# Nanobody mutations against a Glycomyces glycosyltransferase

The target is a glycosyltransferase family 1 protein from Glycomyces.

Target sequence: MTVLFVAPKSAWRRALAAETRAAADAGHRVRLLAEEHPDWELTPLDERVEVAWTGASEIRAPEPTFVAIVLRRIPLAILRRLGRGPLRGLPSWWRRTVLGPITRRRWPQTQALREAHRRAAVEAVLAEGDFDWLVLHEPQAVELSAAALPALLEARPDLVTTFSFETRAEAARA

Starting nanobody sequence: EVQLVESGGGLVQAGGSLRLSCVASGITLSSFYNAWYRQPPGNERDWVATISKRKAVYADSVKGRFTVSRDNAKNTLYLQMNSLEPEDTATYYCWDSGKAIWGQGTLVTVSS

Folding the sequences together gives this model.
């Protein structure tokens, strides 16, 4: 079978890596929608897993030109030159005290853009339909698929939908 | 080197058409999905269209006017933009989900 794992925030990476490996070991074709994260280095995915990344982690709300040039580029360029020896902490200090509040104020906008990006990615993989078994591996996968899922199940009554691959394997062993 | 290169942007009058191309080099375009995004001047990057195995999904704002397509032989993603409006003015980016990479963008300006 072709098993599609949907994990748009990839919150449970260790479980996800184990379950996708188990599905591949069982002879399934494994496809995964995931989000990039440094901690994937700690729990690498099996090479047999076909991965599509959401790219949401790279999305930022745009900065106004004044902020980007006058408050970020120019000051950091100056402070990096001055930040040798005893003043080496100046660029970090500037980021925390001046740029930090600006970034924090724009964080809700950045999160809204990332959410829209994840929704588009989930819609794309569901519309493709290249799977016989859908694993909604986290609550956000359920949330983002909720609008499309009723029509999908109506069109594909034979589709297997679960929240975990290992839960089915564990149930079968019992 | 692995990269996506967008082209075909430019200045066009309202009601006109443009065709954007995104050529992948050093990689094969993903078997999952590819997408187009756009970033209007001073605004957020917005999703435009997604294509996977010749199935396409569009943002409501472009539905019926834009068509995404893919030529696997040329390793190229296309965006056909018809009935352009001044609100479509943006830098357009392509996205490859398999390699998690963006192109450099191509500017589209629609004048009234």
């Amino acid at each position: 079978m072709t098993v599609l794992f949907v994990a748009p925030k990839s919150a449970w990476r260790r479980a996800l890596a184990a379950e996708t490996r188990a599905a591949a070991d069982a002879g399934h074709r494994v496809r995964l929608l995931a989000e990039e994260h440094p901690d994937w280095e700690l729990t690498p995915l099996d090479e047999r897993v076909e991965v599509a990344w959401t790219g949401a982690s790279e999305i930022r709300a745009p900065e106004p030109t004044f902020v980007a040039i006058v408050l970020r580029r120019i000051p950091l360029a100056i402070l990096r030159r001055l930040g040798r020896g005893p003043l080496r902490g100046l660029p970090s200090w500037w980021r925390r005290t001046v740029l930090g509040p600006i970034t924090r104020r724009r964080w809700p906008q950045t999160q809204a853009l990332r959410e829209a990006h994840r929704r588009a990615a989930v819609e794309a993989v569901l519309a493709e339909g290249d799977f016989d078994w859908l694993v909604l591996h986290e609550p956000q996968a359920v949330e983002l698929s909720a609008a499309a899922l009723p029509a999908l199940l109506e069109a594909r009554p034979d589709l297997v939908t679960t929240f975990s691959f290992e839960t089915r394997a564990e149930a079968a062993r019992a | 080197e692995v990269q996506l290169v967008e082209s075909g942007g430019g200045l066009v009058q309202a009601g006109g058409s443009l065709r954007l191309s995104c050529v992948a080099s050093g990689i094969t375009l993903s078997s999952f999905y590819n997408a187009w995004y756009r970033q209007p001047p001073g605004n957020e990057r917005d999703w435009v269209a997604t294509i996977s195995k010749r199935k396409a999904v569009y943002a409501d704002s472009v539905k019926g006017r834009f068509t995404v397509s893919r030529d696997n032989a040329k390793n190229t993603l296309y965006l056909q933009m018809n009935s352009l409006e001044p609100e479509d003015t943006a830098t357009y980016y392509c996205w490859d989900s398999g390699k998690a990479i963006w192109g450099q963008g191509t500017l589209v300006t629609v004048s009234s």

All structures and binding effects described here come from computed models of the complex, not from measurements.

## Round 1: S97D

Binder S97, in CDR3, rests against target A52 and shares a backbone hydrogen bond with target W53, both in a strand. The S97D variant is predicted to leave the binder far less able to bind the target.

The model finds no reliable placement for it. A plausible cause is the cost of burying a charge beside nonpolar residues. The starting design remains the reference.

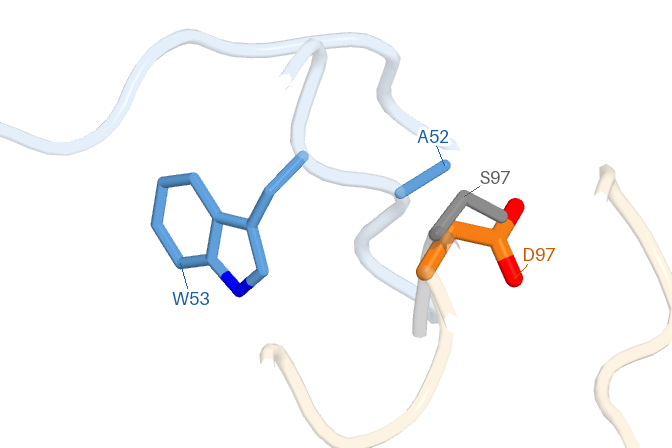
S97D beside target A52 and W53, with the old side chain in gray, the new one in orange and target residues in blue. The close-ups each come from a single predicted structure, whose polar contacts are dashed; only those that persist from model to model count as bonds in the text.

## Round 2: A100L

The mutation A100L enlarges a CDR3 alanine that touches target E36 and W53. The predicted outcome for binding is a steep decline.

The new contacts are uncertain, but a branched aliphatic group may be a poor match for a carboxylate and a flat indole ring. The reference keeps A100.

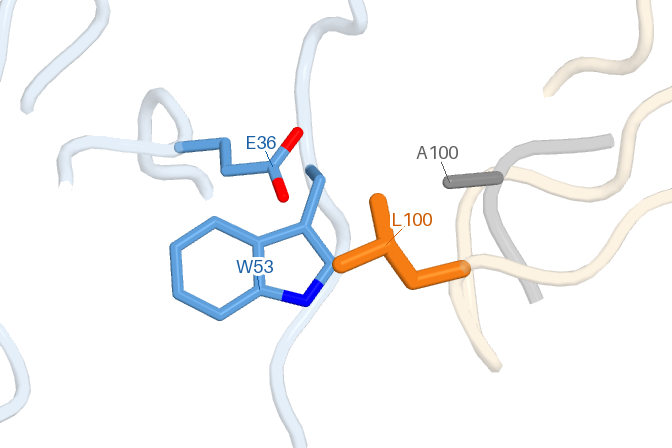
A100L with target E36 and W53.

## Round 3: S97L

S97L puts a larger, hydrophobic side chain in place of the serine next to target A52 and W53. What it produces in the model is much weaker binding.

No dependable binding mode emerges, and the mutation is dropped. Leucine is uncharged, so limited room against the target strand may matter here.

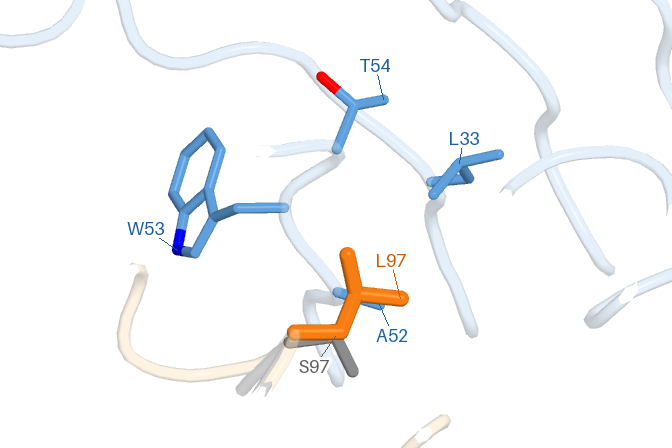
S97L, overlaid on the reference pose, with target L33, A52, W53 and T54.

## Round 4: S97N

S97N swaps the same serine, at target A52 and W53, for a neutral amide. In simulations of the complex, this variant binds far less favorably than the reference.

Its position on the target is unresolved. Staying polar is apparently not enough when the side chain reaches farther out, and the reference is unchanged.

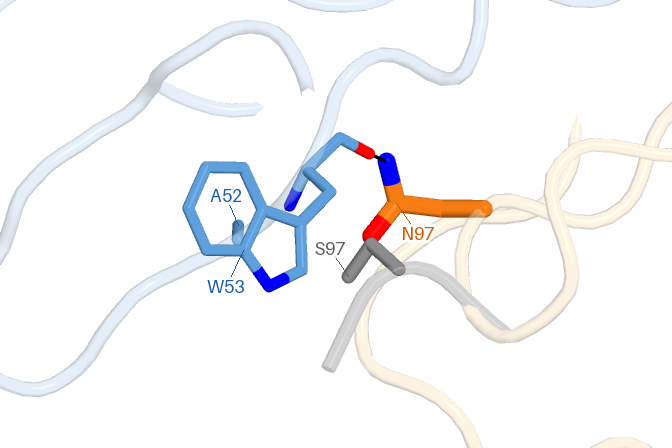
S97N with target A52 and W53.

## Round 5: S31E and S97P

Binder S31, in CDR1, only grazes target R31, E50 and E128, while binder S97 lies along target A52 and W53. Where S31E and S97P are made together, predicted affinity slips.

The modelled complex is too uncertain to show contacts. The new glutamate could be repelled by the two acidic target residues, but this round cannot separate the mutations. The pair is set aside.

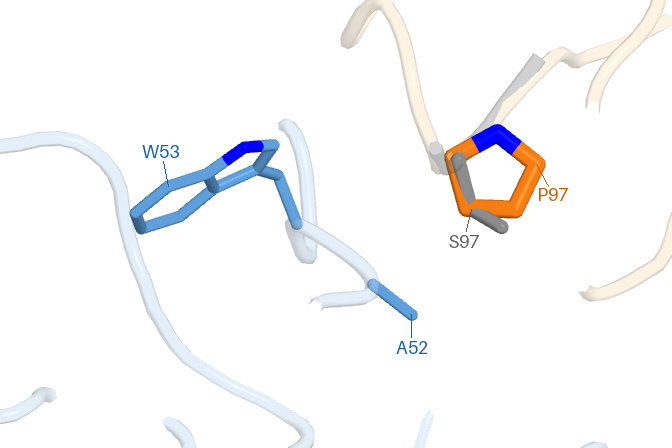
S97P with target A52 and W53.

## Round 6: K55I and A100Y

K55I replaces a CDR2 lysine that leans on target E128, and A100Y replaces the alanine at target E36 and W53. Set against the reference, the double variant is predicted to be a stronger binder.

Binder I55 lies on a target helix at E123, A124 and A127. Binder Y100 keeps the alanine's partners and also reaches target E58, with which it forms a hydrogen bond. Elsewhere, binder Y33 meets target L33, binder R54 meets target A127, and the backbone of binder K53 hydrogen-bonds to target E128.

Isoleucine probably suits the alanine-rich helix face, while tyrosine offers a ring for packing and a hydroxyl for the glutamate. Either or both could account for the gain, and both enter the new reference.

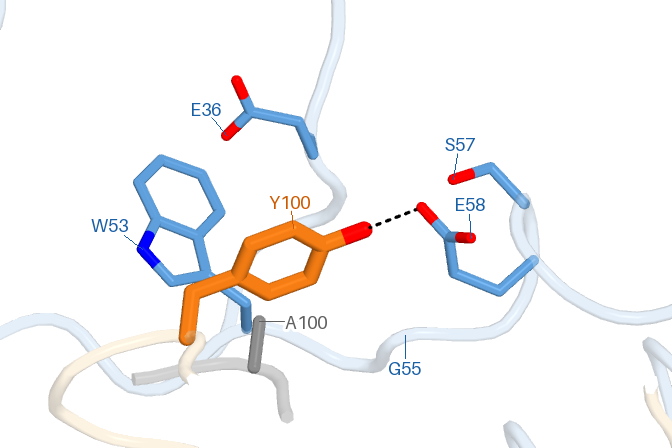
A100Y with target E36, W53, G55, S57 and E58.

## Round 7: I55Y

I55Y places an aromatic ring where the isoleucine covers target E123, A124 and A127. The mutation is expected to leave the binder much less able to bind.

Binder Y55 hydrogen-bonds to target E123 and still touches A124, but no longer A127. Binder W47 also parts from target A120, and binder R54 loses its packing and backbone hydrogen bond with target E128. The ring may shift its neighbors off the helix, costing more than the new bond returns. The reference keeps I55.

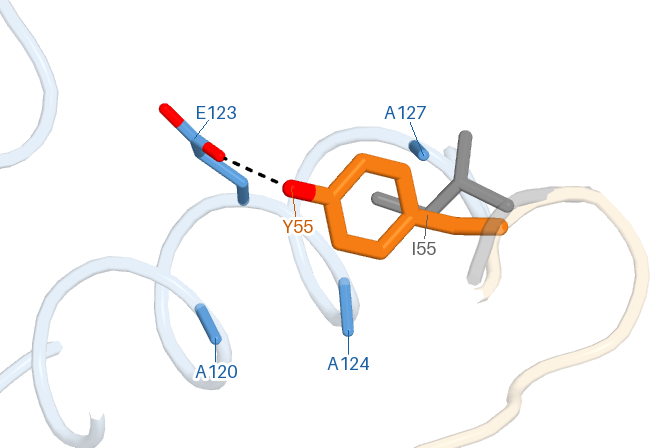
I55Y with target A120, E123, A124 and A127.

## Round 8: S97A

The mutation S97A removes the hydroxyl from the serine beside target A52 and W53. The computed outcome for binding is a decline.

Binder A97 retains the backbone bond to target W53 but loses touch with A52. At target E128, the packing of binder K53 and the backbone bond from binder R54 also disappear. Small size alone seems insufficient, perhaps because this position influences how the whole nanobody sits. The reference stands.

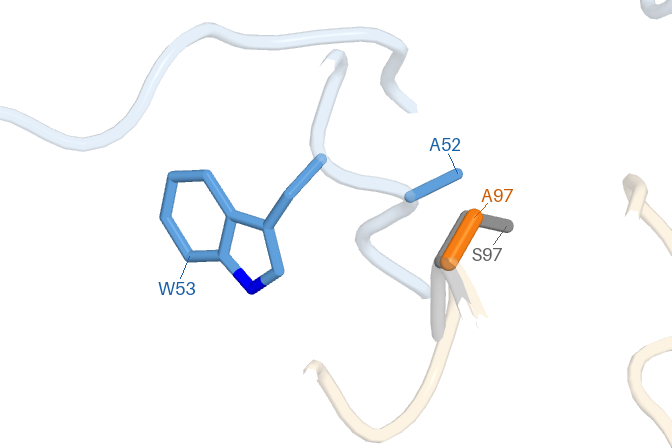
S97A with target A52 and W53.

## Round 9: S52A and Y100A

Binder S52, in CDR2, hydrogen-bonds to target E128, and binder Y100 spans target E36, W53 and E58. What S52A and Y100A together produce is far weaker predicted binding.

The variant cannot be placed with confidence and is discarded. Each mutation removes a hydroxyl bonded to a glutamate, and Y100A also removes a ring, so either could be responsible.

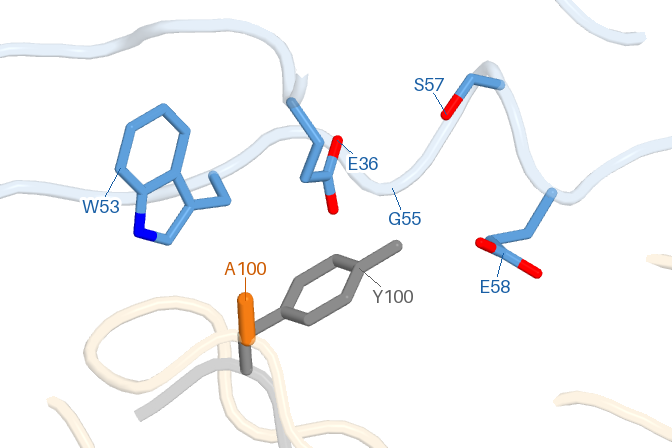
Y100A with target E36, W53, G55, S57 and E58.

## Round 10: Y33W and S97M

Binder Y33, in CDR1, nestles among target L33, A121, A124 and V125 and hydrogen-bonds to the backbone of target W53. Binder S97 meets the same strand at A52 and W53. In simulations, the variant with Y33W and S97M binds much less favorably than the reference.

No trustworthy contacts can be read. Two enlarged side chains may crowd the strand, and tryptophan lacks the tyrosine hydroxyl. Neither mutation is kept.

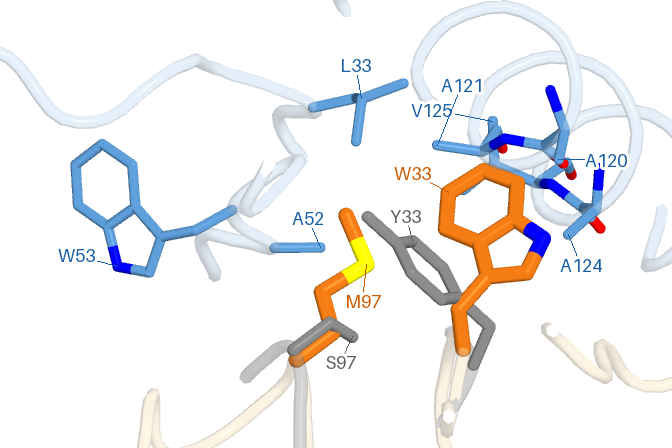
Y33W and S97M, overlaid on the reference pose, with target L33, A52, W53, A120, A121, A124 and V125.

## Round 11: V57F and Y100F

Binder V57, in CDR2, touches target A120. Binder Y100 lies against target E36 and W53 and bonds to E58. Where V57F and Y100F are made, modelled affinity falls sharply.

The binding geometry is left in doubt. Added bulk against the helix and loss of the bond to target E58 are both plausible causes. The reference retains V57 and Y100.

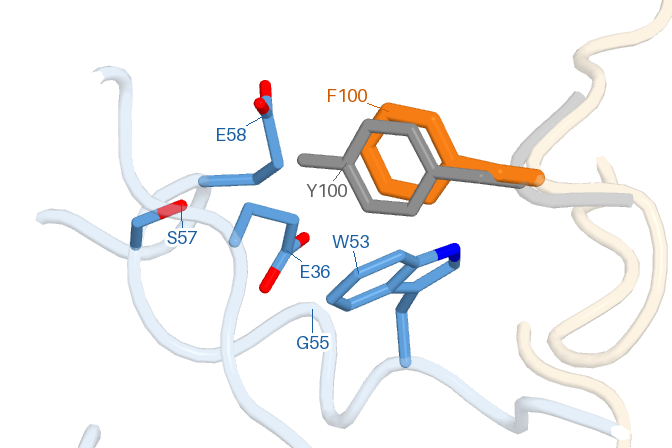
Y100F with target E36, W53, G55, S57 and E58.

## Round 12: Y33N

Y33N removes the side chain that links the backbone of target W53 to the nonpolar patch of L33, A121, A124 and V125. Set against the reference, this variant is predicted to be a far weaker binder.

The model settles on no convincing arrangement. Asparagine is probably too short and polar to fill the space between strand and helix, and binder Y33 stays.

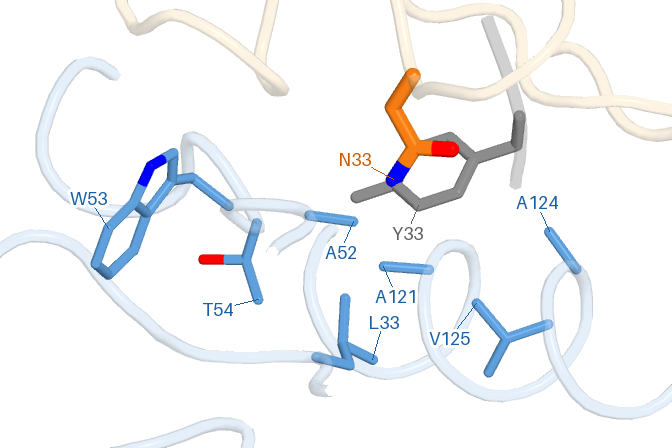
Y33N with target L33, A52, W53, T54, A121, A124 and V125.

## Round 13: S97W

S97W introduces an indole ring where the serine meets target A52 and W53. It is predicted to leave the binder far less able to engage the target.

The variant has no reliable docking position and is not carried forward. As with aspartate, leucine and asparagine, a projecting side chain may prevent the two backbones from pairing.

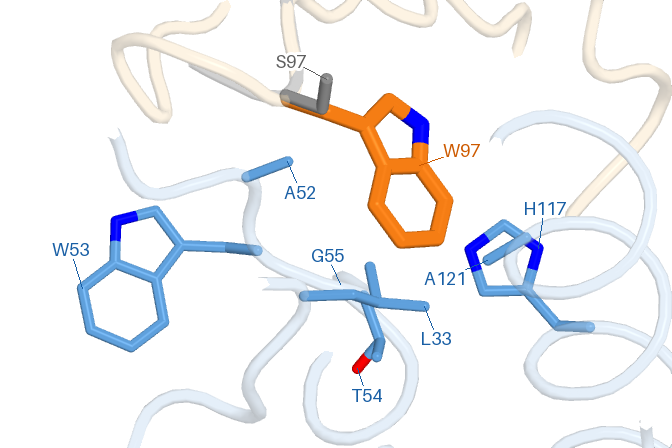
S97W, overlaid on the reference pose, with target L33, A52, W53, T54, G55, H117 and A121.

## Round 14: S97P

The serine at target A52 and W53 undergoes S97P, this time as the only mutation. The predicted outcome for binding is an improvement.

Binder P97 keeps the contact with target A52 and the backbone bond to W53, presumably through its carbonyl, since proline has no amide hydrogen. Binder T50 gains a contact with target A120. The compact ring may hold CDR3 in a shape that fits the strand.

P97 joins the reference. The decline in round 5 may therefore reflect S31E, or the absence of I55 and Y100 from that binder.

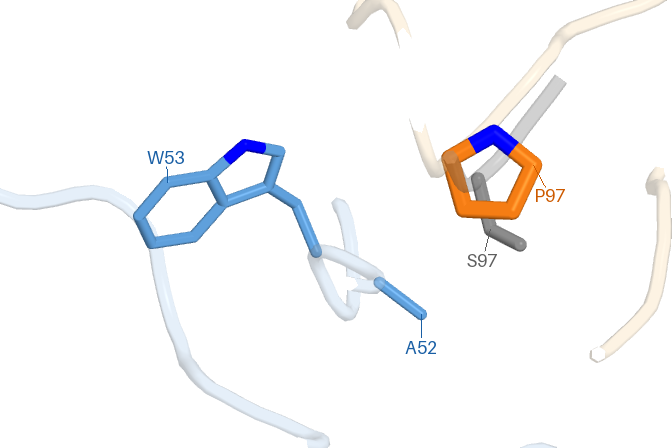
S97P with target A52 and W53.

## Round 15: T50I

Binder T50, in CDR2, sits against target A120. Where T50I is made, predicted affinity climbs.

Binder I50 covers target H117, A120 and A121. Isoleucine keeps threonine's branching while adding nonpolar surface, which likely suits this helix face. Binder Y33 gains a hydrogen bond to the backbone of target T54 but leaves target L33. In the binder framework, Y37 now touches target H117 and E44 touches target A61, while W47 loses its hydrogen bond to target H117. This variant becomes the reference.

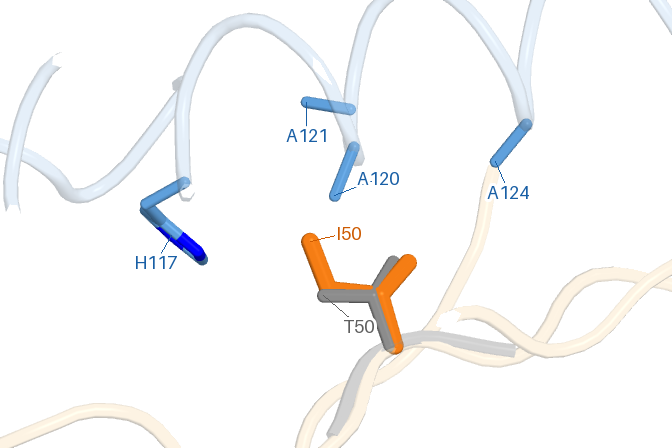
T50I with target H117, A120, A121 and A124.

## Best design

The best design carries T50I, K55I, S97P and A100Y. It is predicted to bind far better than the starting nanobody, with a confidently modelled interface.

Final sequence: EVQLVESGGGLVQAGGSLRLSCVASGITLSSFYNAWYRQPPGNERDWVAIISKRIAVYADSVKGRFTVSRDNAKNTLYLQMNSLEPEDTATYYCWDPGKYIWGQGTLVTVSS

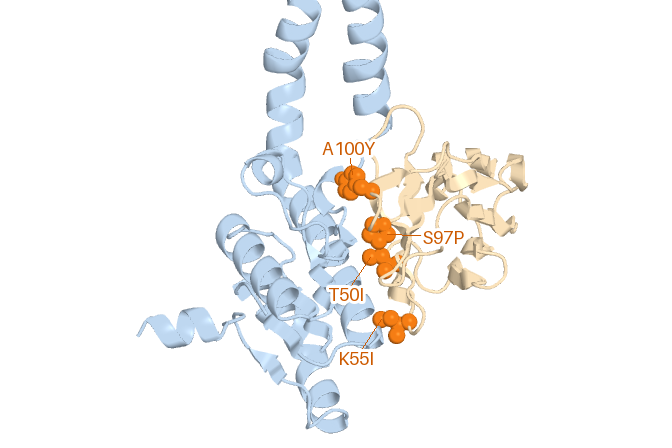
The whole complex, with the target in pale blue, the binder in pale orange and the mutated side chains as orange spheres.

## What this target wants from a binder

Along the target strand at A52 and W53, the predictions favor aromatic packing and a close backbone approach. Binder F32, Y33 and W95 supply the rings, although F32 and W95 are untested. Binder position 97 does best with proline, followed by serine. Tyrosine at binder position 100 extends the interface to target E58, though its contribution is never isolated.

Along the target helix from H117 to E128, the models favor medium-sized aliphatic residues, as in binder I50, I55 and V57. Binder S52 and the backbones of K53 and R54 hydrogen-bond to target E128, while framework Y37 and W47 of the binder pack around target H117.

The predictions argue against projecting side chains or alanine at binder position 97, asparagine at 33, tyrosine at 55 and leucine at 100. Paired mutations also suggest caution about removing the hydroxyls of binder S52 and Y100, enlarging positions 33 and 57, or placing an acid at 31.